The target is a DUF7352 domain-containing protein from Agrobacterium.

Target sequence: MAIAVHKQSIDLNKDVQSDSTVTLKLPPWSEILAIAEQEVGSGRLAVWYRCNPGLPSDCDRTIHVVGIGHPCPPKVKARYISTILLHGGSLVLHFFEEAA

Starting minibinder: SSLEELRRAAEVVAREFERLAREGGSAEEYKYYGRRLARAFERVDPAKARSIRRVVAASDHAILQELFLRQLLYESDQYIKEEAAQ

Backbone model:
Amino acid sequence: MAIAVHKQSIDLNKDVQSDSTVTLKLPPWSEILAIAEQEVGSGRLAVWYRCNPGLPSDCDRTIHVVGIGHPCPPKVKARYISTILLHGGSLVLHFFEEAA
Amino acid sequence: SSLEELRRAAEVVAREFERLAREGGSAEEYKYYGRRLARAFERVDPAKARSIRRVVAASDHAILQELFLRQLLYESDQYIKEEAAQ
Repeated sequence: MAIAVHKQSIDLNKDVQSDSTVTLKLPPWSEILAIAEQEVGSGRLAVWYRCNPGLPSDCDRTIHVVGIGHPCPPKVKARYISTILLHGGSLVLHFFEEAA
Repeated sequence: SSLEELRRAAEVVAREFERLAREGGSAEEYKYYGRRLARAFERVDPAKARSIRRVVAASDHAILQELFLRQLLYESDQYIKEEAAQ
């Protein structure tokens, strides 16, 4: 199976849980590359990841959504992915993946 | 002064935010305090006030409004500190 870059959509209004996390279901051993707006100004987010597309998307990956002034996950427990600016920069969100 | 009015509003909102965040506030509760800060910004930075109101109106999701209000409080504090240093 060739390794490919795939994407999934994130709807912040639906997918952010009460502990300020998003749970993604990805194939085993996938590498998250980025989280960003798929189209600038759209408000629609995507996560891009490298994966083996022959494997089922059944592994839970936990992403922390962190705003300015919020406590950050410690570096030993989370890895930085990306930062996005929503509403023309009026809301800034940082994304970290919780370590396994 | 307008800056002092902003400082007082931010202090009230900060205290209520800490309670709401600890207890799990509703979207409407966070949006109420966002609008209160927008009113305080109206005479100091009308463009900021309009921006705040736009983001408050954009979502009814409690977690997004919590994240926004905390960012807004941080930005308000920075604004007040910068203006006080002049």

All structures and binding outcomes here are computer predictions, not measurements.

If the binder mutant with p.Ala58Leu and p.Phe68Leu were built, would it beat the starting design? Probably not; it is predicted to fall short. In the starting design, our first parent sequence, Ala58 on helix 3 grazes target His87, and Phe68 on helix 4 rests against target Leu91. The mutant has no reliable pose, so a need for the aromatic ring is only a guess.

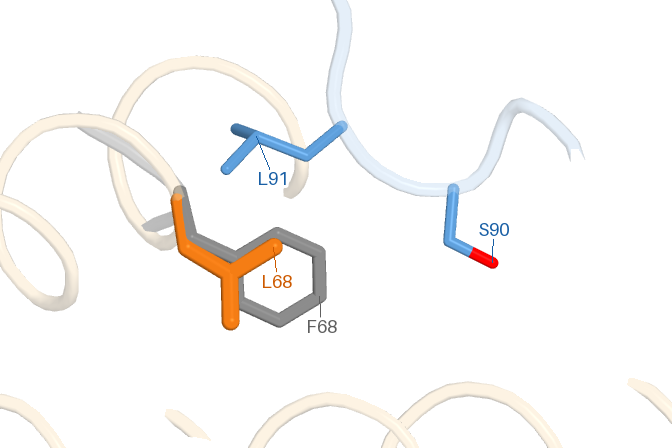
The p.Phe68Leu mutation beside target Ser90 and Leu91, with the old side chain gray, the new one orange and target residues blue. Only one of the repeated predictions is pictured each time, with dashes for its possible hydrogen bonds; the description keeps to bonds found in a majority of the models.

What is the predicted effect on binding of p.Asp60Asn with p.Leu69Arg? Decline. Neither Asp60 in the binder's loop nor Leu69 on helix 4 touches the target steadily, and the mutant's placement is uncertain. Both mutations make the binder's charge more positive, but the contacts do not explain the result.

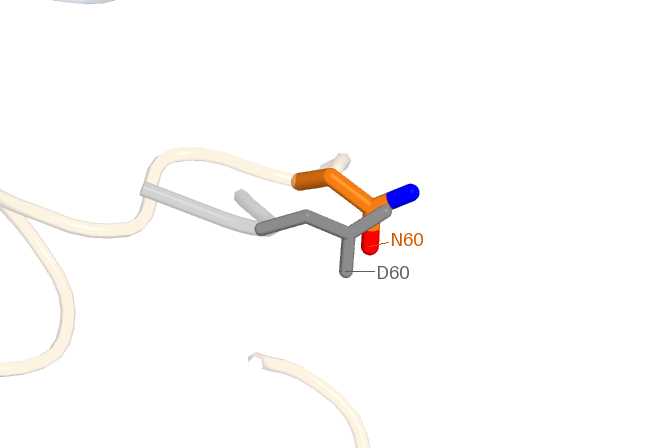
The p.Asp60Asn mutation, with no target residue near enough to draw.

Would a mutant with p.Ser59Asp and p.Arg70Pro bind less well than the parent sequence? Yes, the prediction is weaker binding. Loop residue Ser59 hydrogen-bonds to target Asn13, while Arg70 lies against target Gly69 and His70, bonding to the latter. No dependable pose emerges; proline may distort helix 4, though the aspartate could also matter.

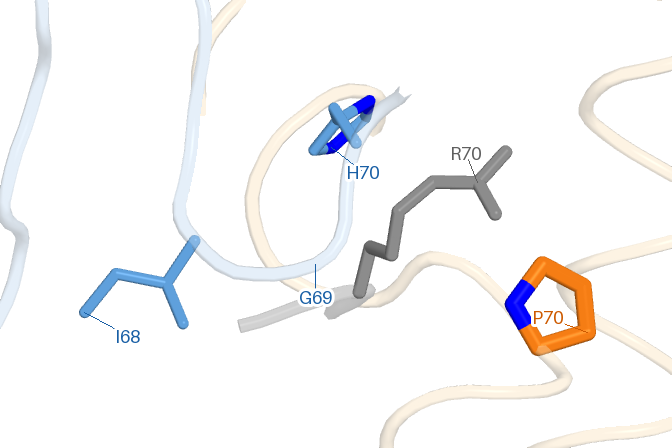
The p.Arg70Pro mutation, overlaid on the parent pose, near target Gly69 and His70.

Would p.Leu67Tyr with p.Arg70Asn outdo the parent sequence? Probably not; modelled binding is poorer. Leu67 on helix 4 nestles against target His70 and Leu93. Tyrosine may be too bulky there, but without a trustworthy pose its effect cannot be separated from that of the asparagine.

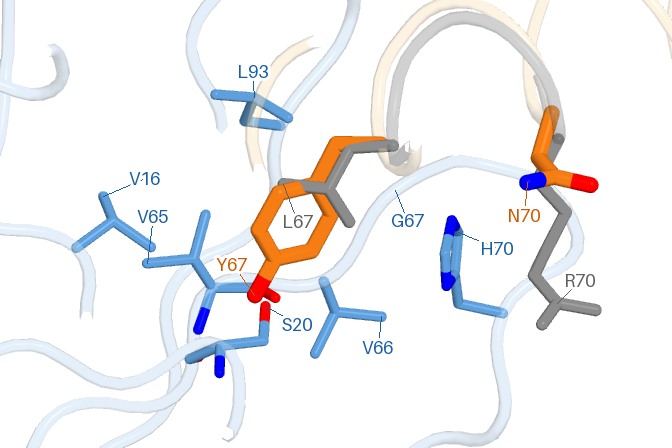
The p.Leu67Tyr and p.Arg70Asn mutations, overlaid on the parent pose, near target Val65, His70 and Leu93.

Which word describes the expected binding consequence of p.Leu67Ile with p.Phe68Leu? Decline. The original binder pair covers target His70, Leu91 and Leu93, and the new contacts are unresolved. Both replacements remain hydrophobic, which suggests that shape matters on this patch.

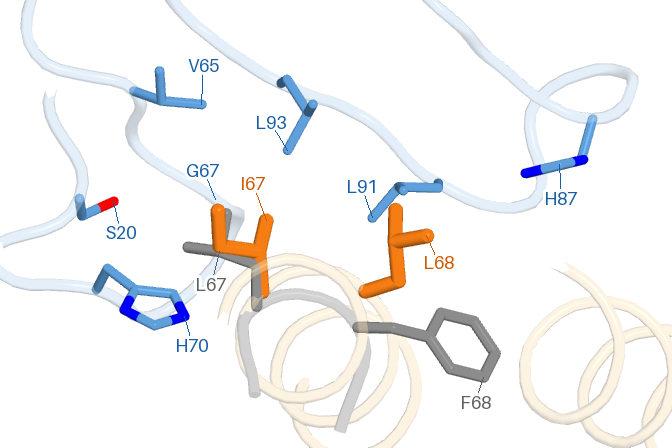
The p.Leu67Ile and p.Phe68Leu mutations, overlaid on the parent pose, near target His70, Leu91 and Leu93.

Would p.Leu67Val with p.Tyr74Arg weaken binding? Yes, according to the prediction. Valine shortens the side chain facing target Leu93, while arginine puts a charge where Tyr74, farther along helix 4, meets the hydrophobic target Ile68. Either could be costly, and the mutant cannot be placed reliably.

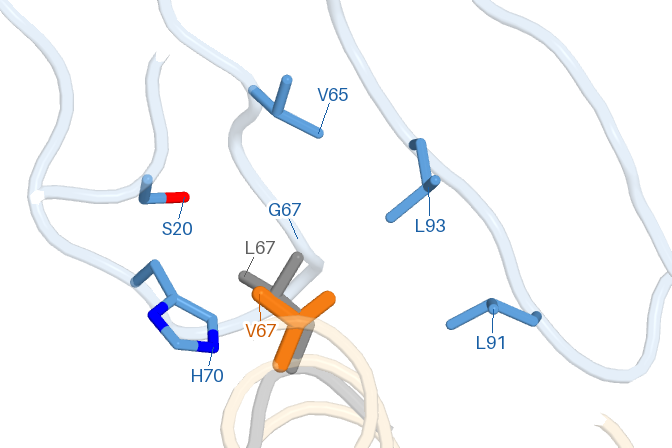
The p.Leu67Val mutation, overlaid on the parent pose, near target Val65, His70 and Leu93.

If built, would a mutant with p.His61Arg and p.Leu67Val beat the parent sequence? Probably not; it is computed to bind less well. His61 in the binder's loop touches target Asn13 and Val16 and hydrogen-bonds to the latter's backbone. The new pose is uncertain. Arginine may be too long, and valine, branching close to the backbone, may suit helix 4 poorly.

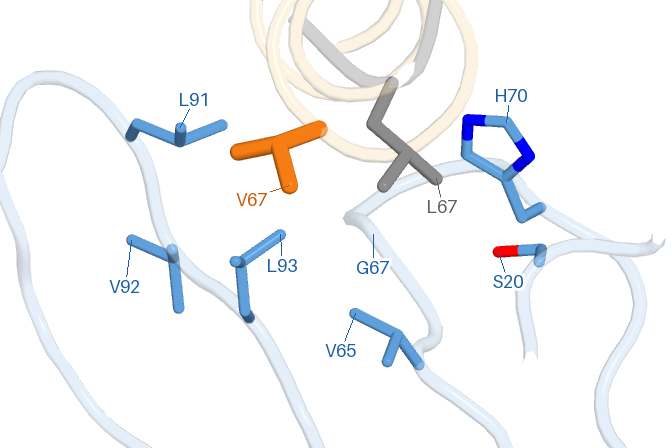
The p.Leu67Val mutation, overlaid on the parent pose, near target His70, Leu91 and Leu93.

What verdict sums up predicted binding after p.Ser51Ile and p.Arg70Glu? Decline. Ser51 on helix 3 hydrogen-bonds to target Ser90, which an isoleucine side chain cannot do, and glutamate reverses the charge beside target His70. With no credible pose, neither mutation can be singled out.

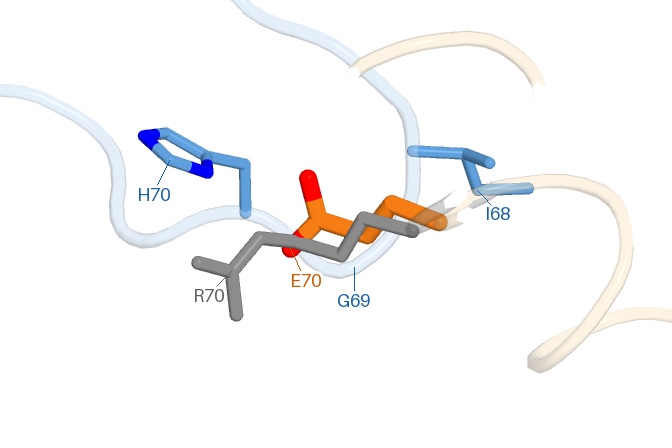
The p.Arg70Glu mutation beside target Ile68, Gly69 and His70.

Would p.His61Thr with p.Leu67Asn bind less well than the parent sequence? No, it is predicted to bind about as well. Thr61 keeps contact with target Asn13 but loses target Val16. Asn67 still sits against target His70 and Leu93, adding hydrogen bonds to that histidine and the backbone of target Gly67. Binder Gln71 also gains a bond to the backbone of target Gly89. Gains may offset losses, and the parent sequence stays.

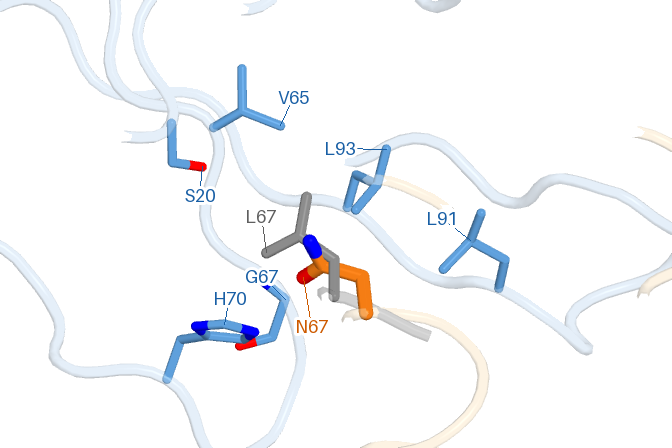
The p.Leu67Asn mutation beside target Gly67, His70 and Leu93.

Would a mutant carrying p.His61Tyr and p.Gln71Asn surpass the parent sequence? Probably not; it is expected to fall short. Gln71 on helix 4 touches target Ile68 and Leu91 and hydrogen-bonds to the backbone of target Ser90 and Val92. Asparagine, one carbon shorter, may not reach, and tyrosine may crowd the loop, but the pose is too uncertain to tell.

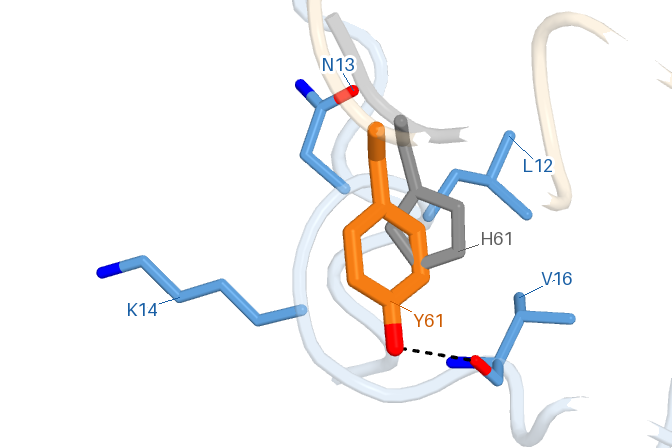
The p.His61Tyr mutation beside target Asn13 and Val16.

What do p.His61Asn and p.Glu66Tyr do to predicted binding? Improvement. Asn61 trades the histidine's contacts for a hydrogen bond to the backbone of target Asn13. On helix 4, where Glu66 only brushes target His70, Tyr66 lies against it and hydrogen-bonds to it, as suits a ring bearing a hydroxyl. Binder Val55 gains contact with target Ser90 and Leu91, while binder Ser51 loses its bond. Both mutations enter the parent sequence, their separate contributions unknown.

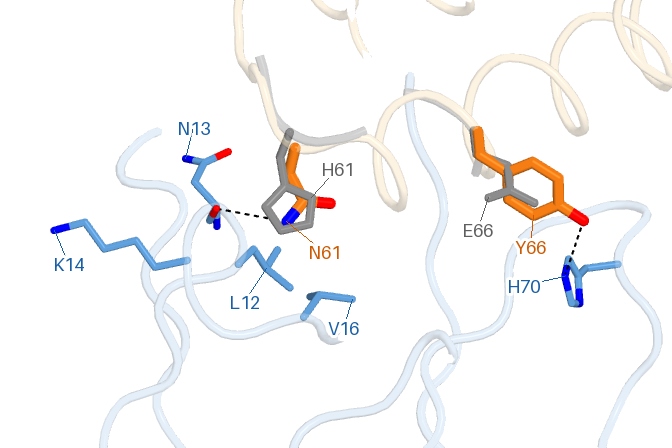
The p.His61Asn and p.Glu66Tyr mutations beside target Asn13, Val16 and His70.

Would p.Ile63Phe with p.Arg70Gln bind less well than the new parent sequence? Yes, far less well in the prediction. Ile63 on helix 4 fits against target Val16, Ser18 and Ser20, and Arg70 against target Gly69 and His70. The mutant's contacts are unresolved, but a rigid phenyl ring may be too large for the space isoleucine fills.

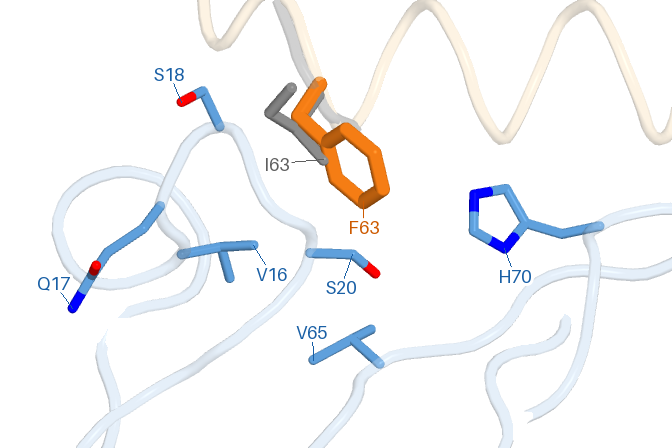
The p.Ile63Phe mutation beside target Val16, Ser18 and Ser20.

If made, would a mutant with p.Tyr66Arg and p.Arg70Pro beat the parent sequence? Probably not; it is predicted to fall far short. It gives up the ring that meets target His70 and puts proline, which cannot donate a backbone hydrogen bond, inside helix 4. Either might be responsible, and no reliable pose is found.

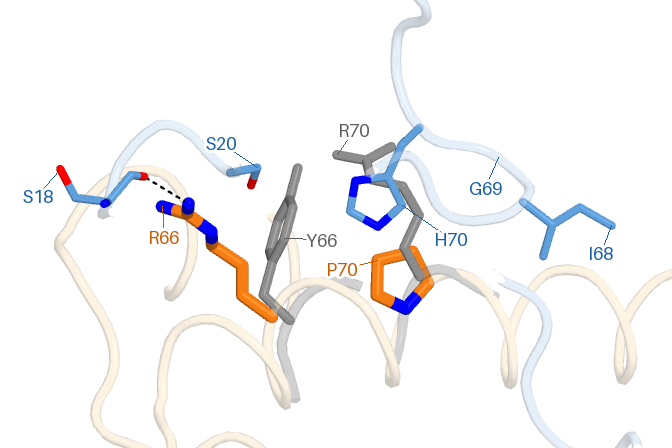
The p.Tyr66Arg and p.Arg70Pro mutations beside target Gly69 and His70.

What is the computed binding consequence of p.Ile63Ser with p.Leu64Val? None. Ser63 keeps touching target Ser20 and swaps isoleucine's other contacts for hydrogen bonds to the backbone of target Gln17 and Ser18. Val64, like the leucine before it, rests on target Leu12. Binder Asn61 adds a bond to the backbone of target Val16, and binder Leu67 reaches target Val65. Polar contacts appear to compensate for lost bulk, and the parent sequence is retained.

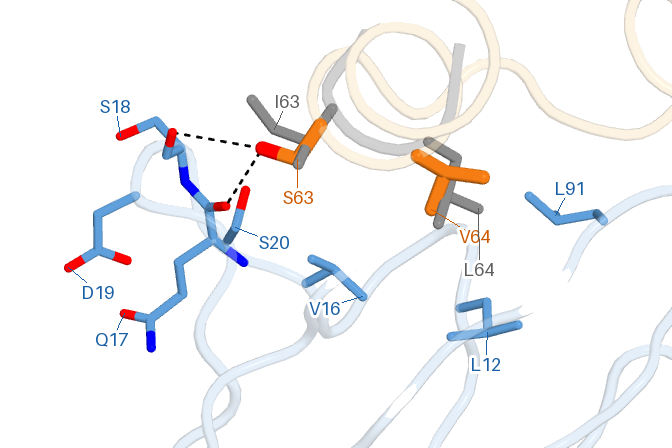
The p.Ile63Ser and p.Leu64Val mutations beside target Leu12, Gln17, Ser18 and Ser20.

Would p.Ile63Asn with p.Arg70Gly bind less well than the parent sequence? No, it is predicted to bind far better. Asn63 lies against target Val16, Gln17 and Ser18 and hydrogen-bonds to the backbone of the first two, which isoleucine's side chain cannot do. Gly70 only skims the loop that arginine leaned on. Binder Leu67 gains contact with target Val65 and a bond from its own backbone to target His70, while binder Tyr66 loses its bond to that histidine. The amide may satisfy exposed backbone, and glycine may let the helix settle closer, but neither is tested alone. Both join the parent sequence.

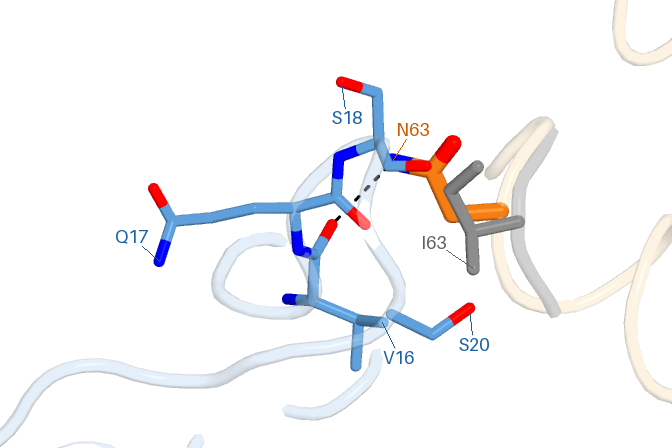
The p.Ile63Asn mutation beside target Val16, Gln17 and Ser18.

Would p.Tyr66Thr with p.Phe68Tyr outdo this parent sequence? Probably not; modelled binding is far weaker. Threonine removes the ring lying on target His70, and tyrosine adds a hydroxyl where Phe68 meets the hydrophobic target Leu91. Lost packing or a buried polar group could explain it, though the mutant's placement is doubtful.

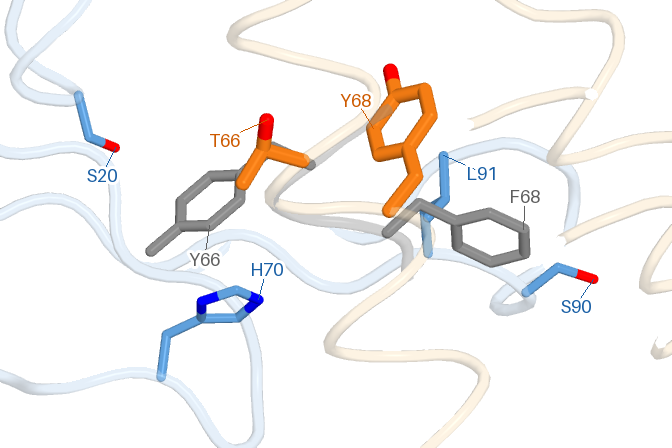
The p.Tyr66Thr and p.Phe68Tyr mutations beside target His70, Ser90 and Leu91.

Which word describes predicted binding after p.Asn63Phe and p.Gln71Phe? Decline, and a steep one. Both original amides hydrogen-bond to target backbone, Asn63 at target Val16 and Gln17, and Gln71 at target Ser90 and Val92. The new contacts are unknown, but phenyl rings cannot make those bonds and may also crowd the interface.

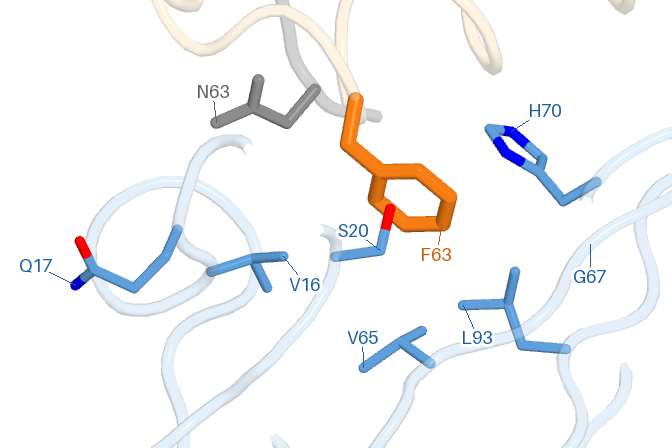
The p.Asn63Phe mutation beside target Val16, Gln17 and Ser20.

Would p.Leu67Gln with p.Gln71Tyr weaken binding? Yes, greatly, in the prediction. Leu67 sits among target Val65, His70 and Leu93, and Gln71 links target Ile68 with target Ser90 and Val92. No dependable pose emerges. Since asparagine is tolerated at position 67 in an earlier mutant, polarity alone seems a less likely cause than glutamine's length or tyrosine's bulk.

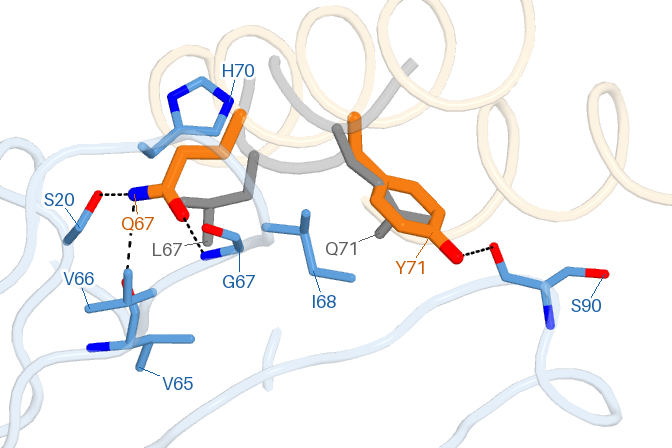
The p.Leu67Gln and p.Gln71Tyr mutations beside target Val65, Ile68, His70 and Ser90.

If built, would a mutant with p.Asn63Glu and p.Tyr74Gln beat the parent sequence? Probably not; it is expected to fall far short. Glu63 hydrogen-bonds to the side chain and backbone of target Ser20 instead of the backbone of target Val16 and Gln17. Gln74 touches target Ile68 and Gly69, as tyrosine does. Binder Tyr66 gains a bond from its backbone to target His70, and contact with target Leu91 passes from binder Val55 to binder Gln71. The cost may lie in glutamate's charge, its inability to donate hydrogen bonds, or the missing ring at 74.

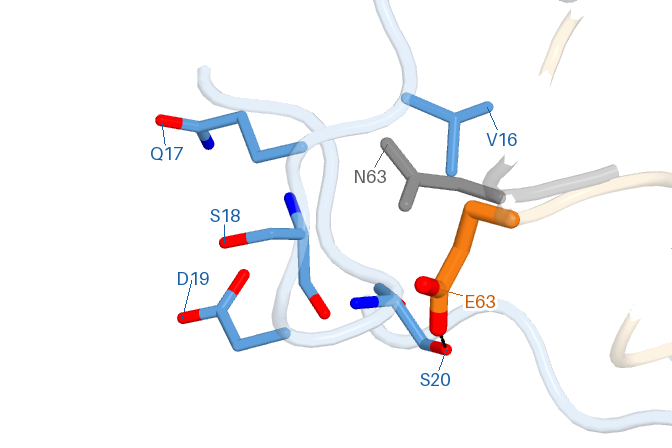
The p.Asn63Glu mutation beside target Val16, Ser18 and Ser20.

Which design comes out best? The one carrying p.His61Asn, p.Ile63Asn, p.Glu66Tyr and p.Arg70Gly, which has a confidently modelled interface and is predicted to bind far better than the start.

Final sequence: SSLEELRRAAEVVAREFERLAREGGSAEEYKYYGRRLARAFERVDPAKARSIRRVVAASDNANLQYLFLGQLLYESDQYIKEEAAQ

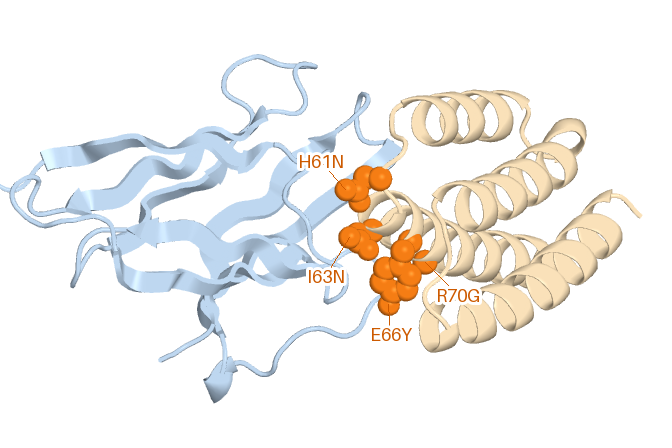
The final complex, with the target pale blue, the binder pale orange and the side chains that differ from the start as orange spheres.

What does this target want from a binder? The predictions favor an interface carried mainly by helix 4. Binder Leu67 and Phe68 cover target Val65, Leu91 and Leu93, Leu64 meets target Leu12, and the rings of Tyr66 and Tyr74 lie on target His70 and Ile68 respectively. Around these, they favor neutral amides that bond to target backbone: Asn61, Asn63 and Gln71. Binder Val55 and Ser59 add contacts from helix 3 and the loop, and position 70 needs no side chain, at least alongside Asn63.

What is best avoided? The predictions disfavor mutants with proline at binder position 70, phenylalanine or glutamate at 63, tyrosine, isoleucine, valine or glutamine at 67, and every tried replacement of Tyr66, Phe68, Gln71 or Tyr74. Because the mutations all come in pairs, each preference at a single position remains an inference.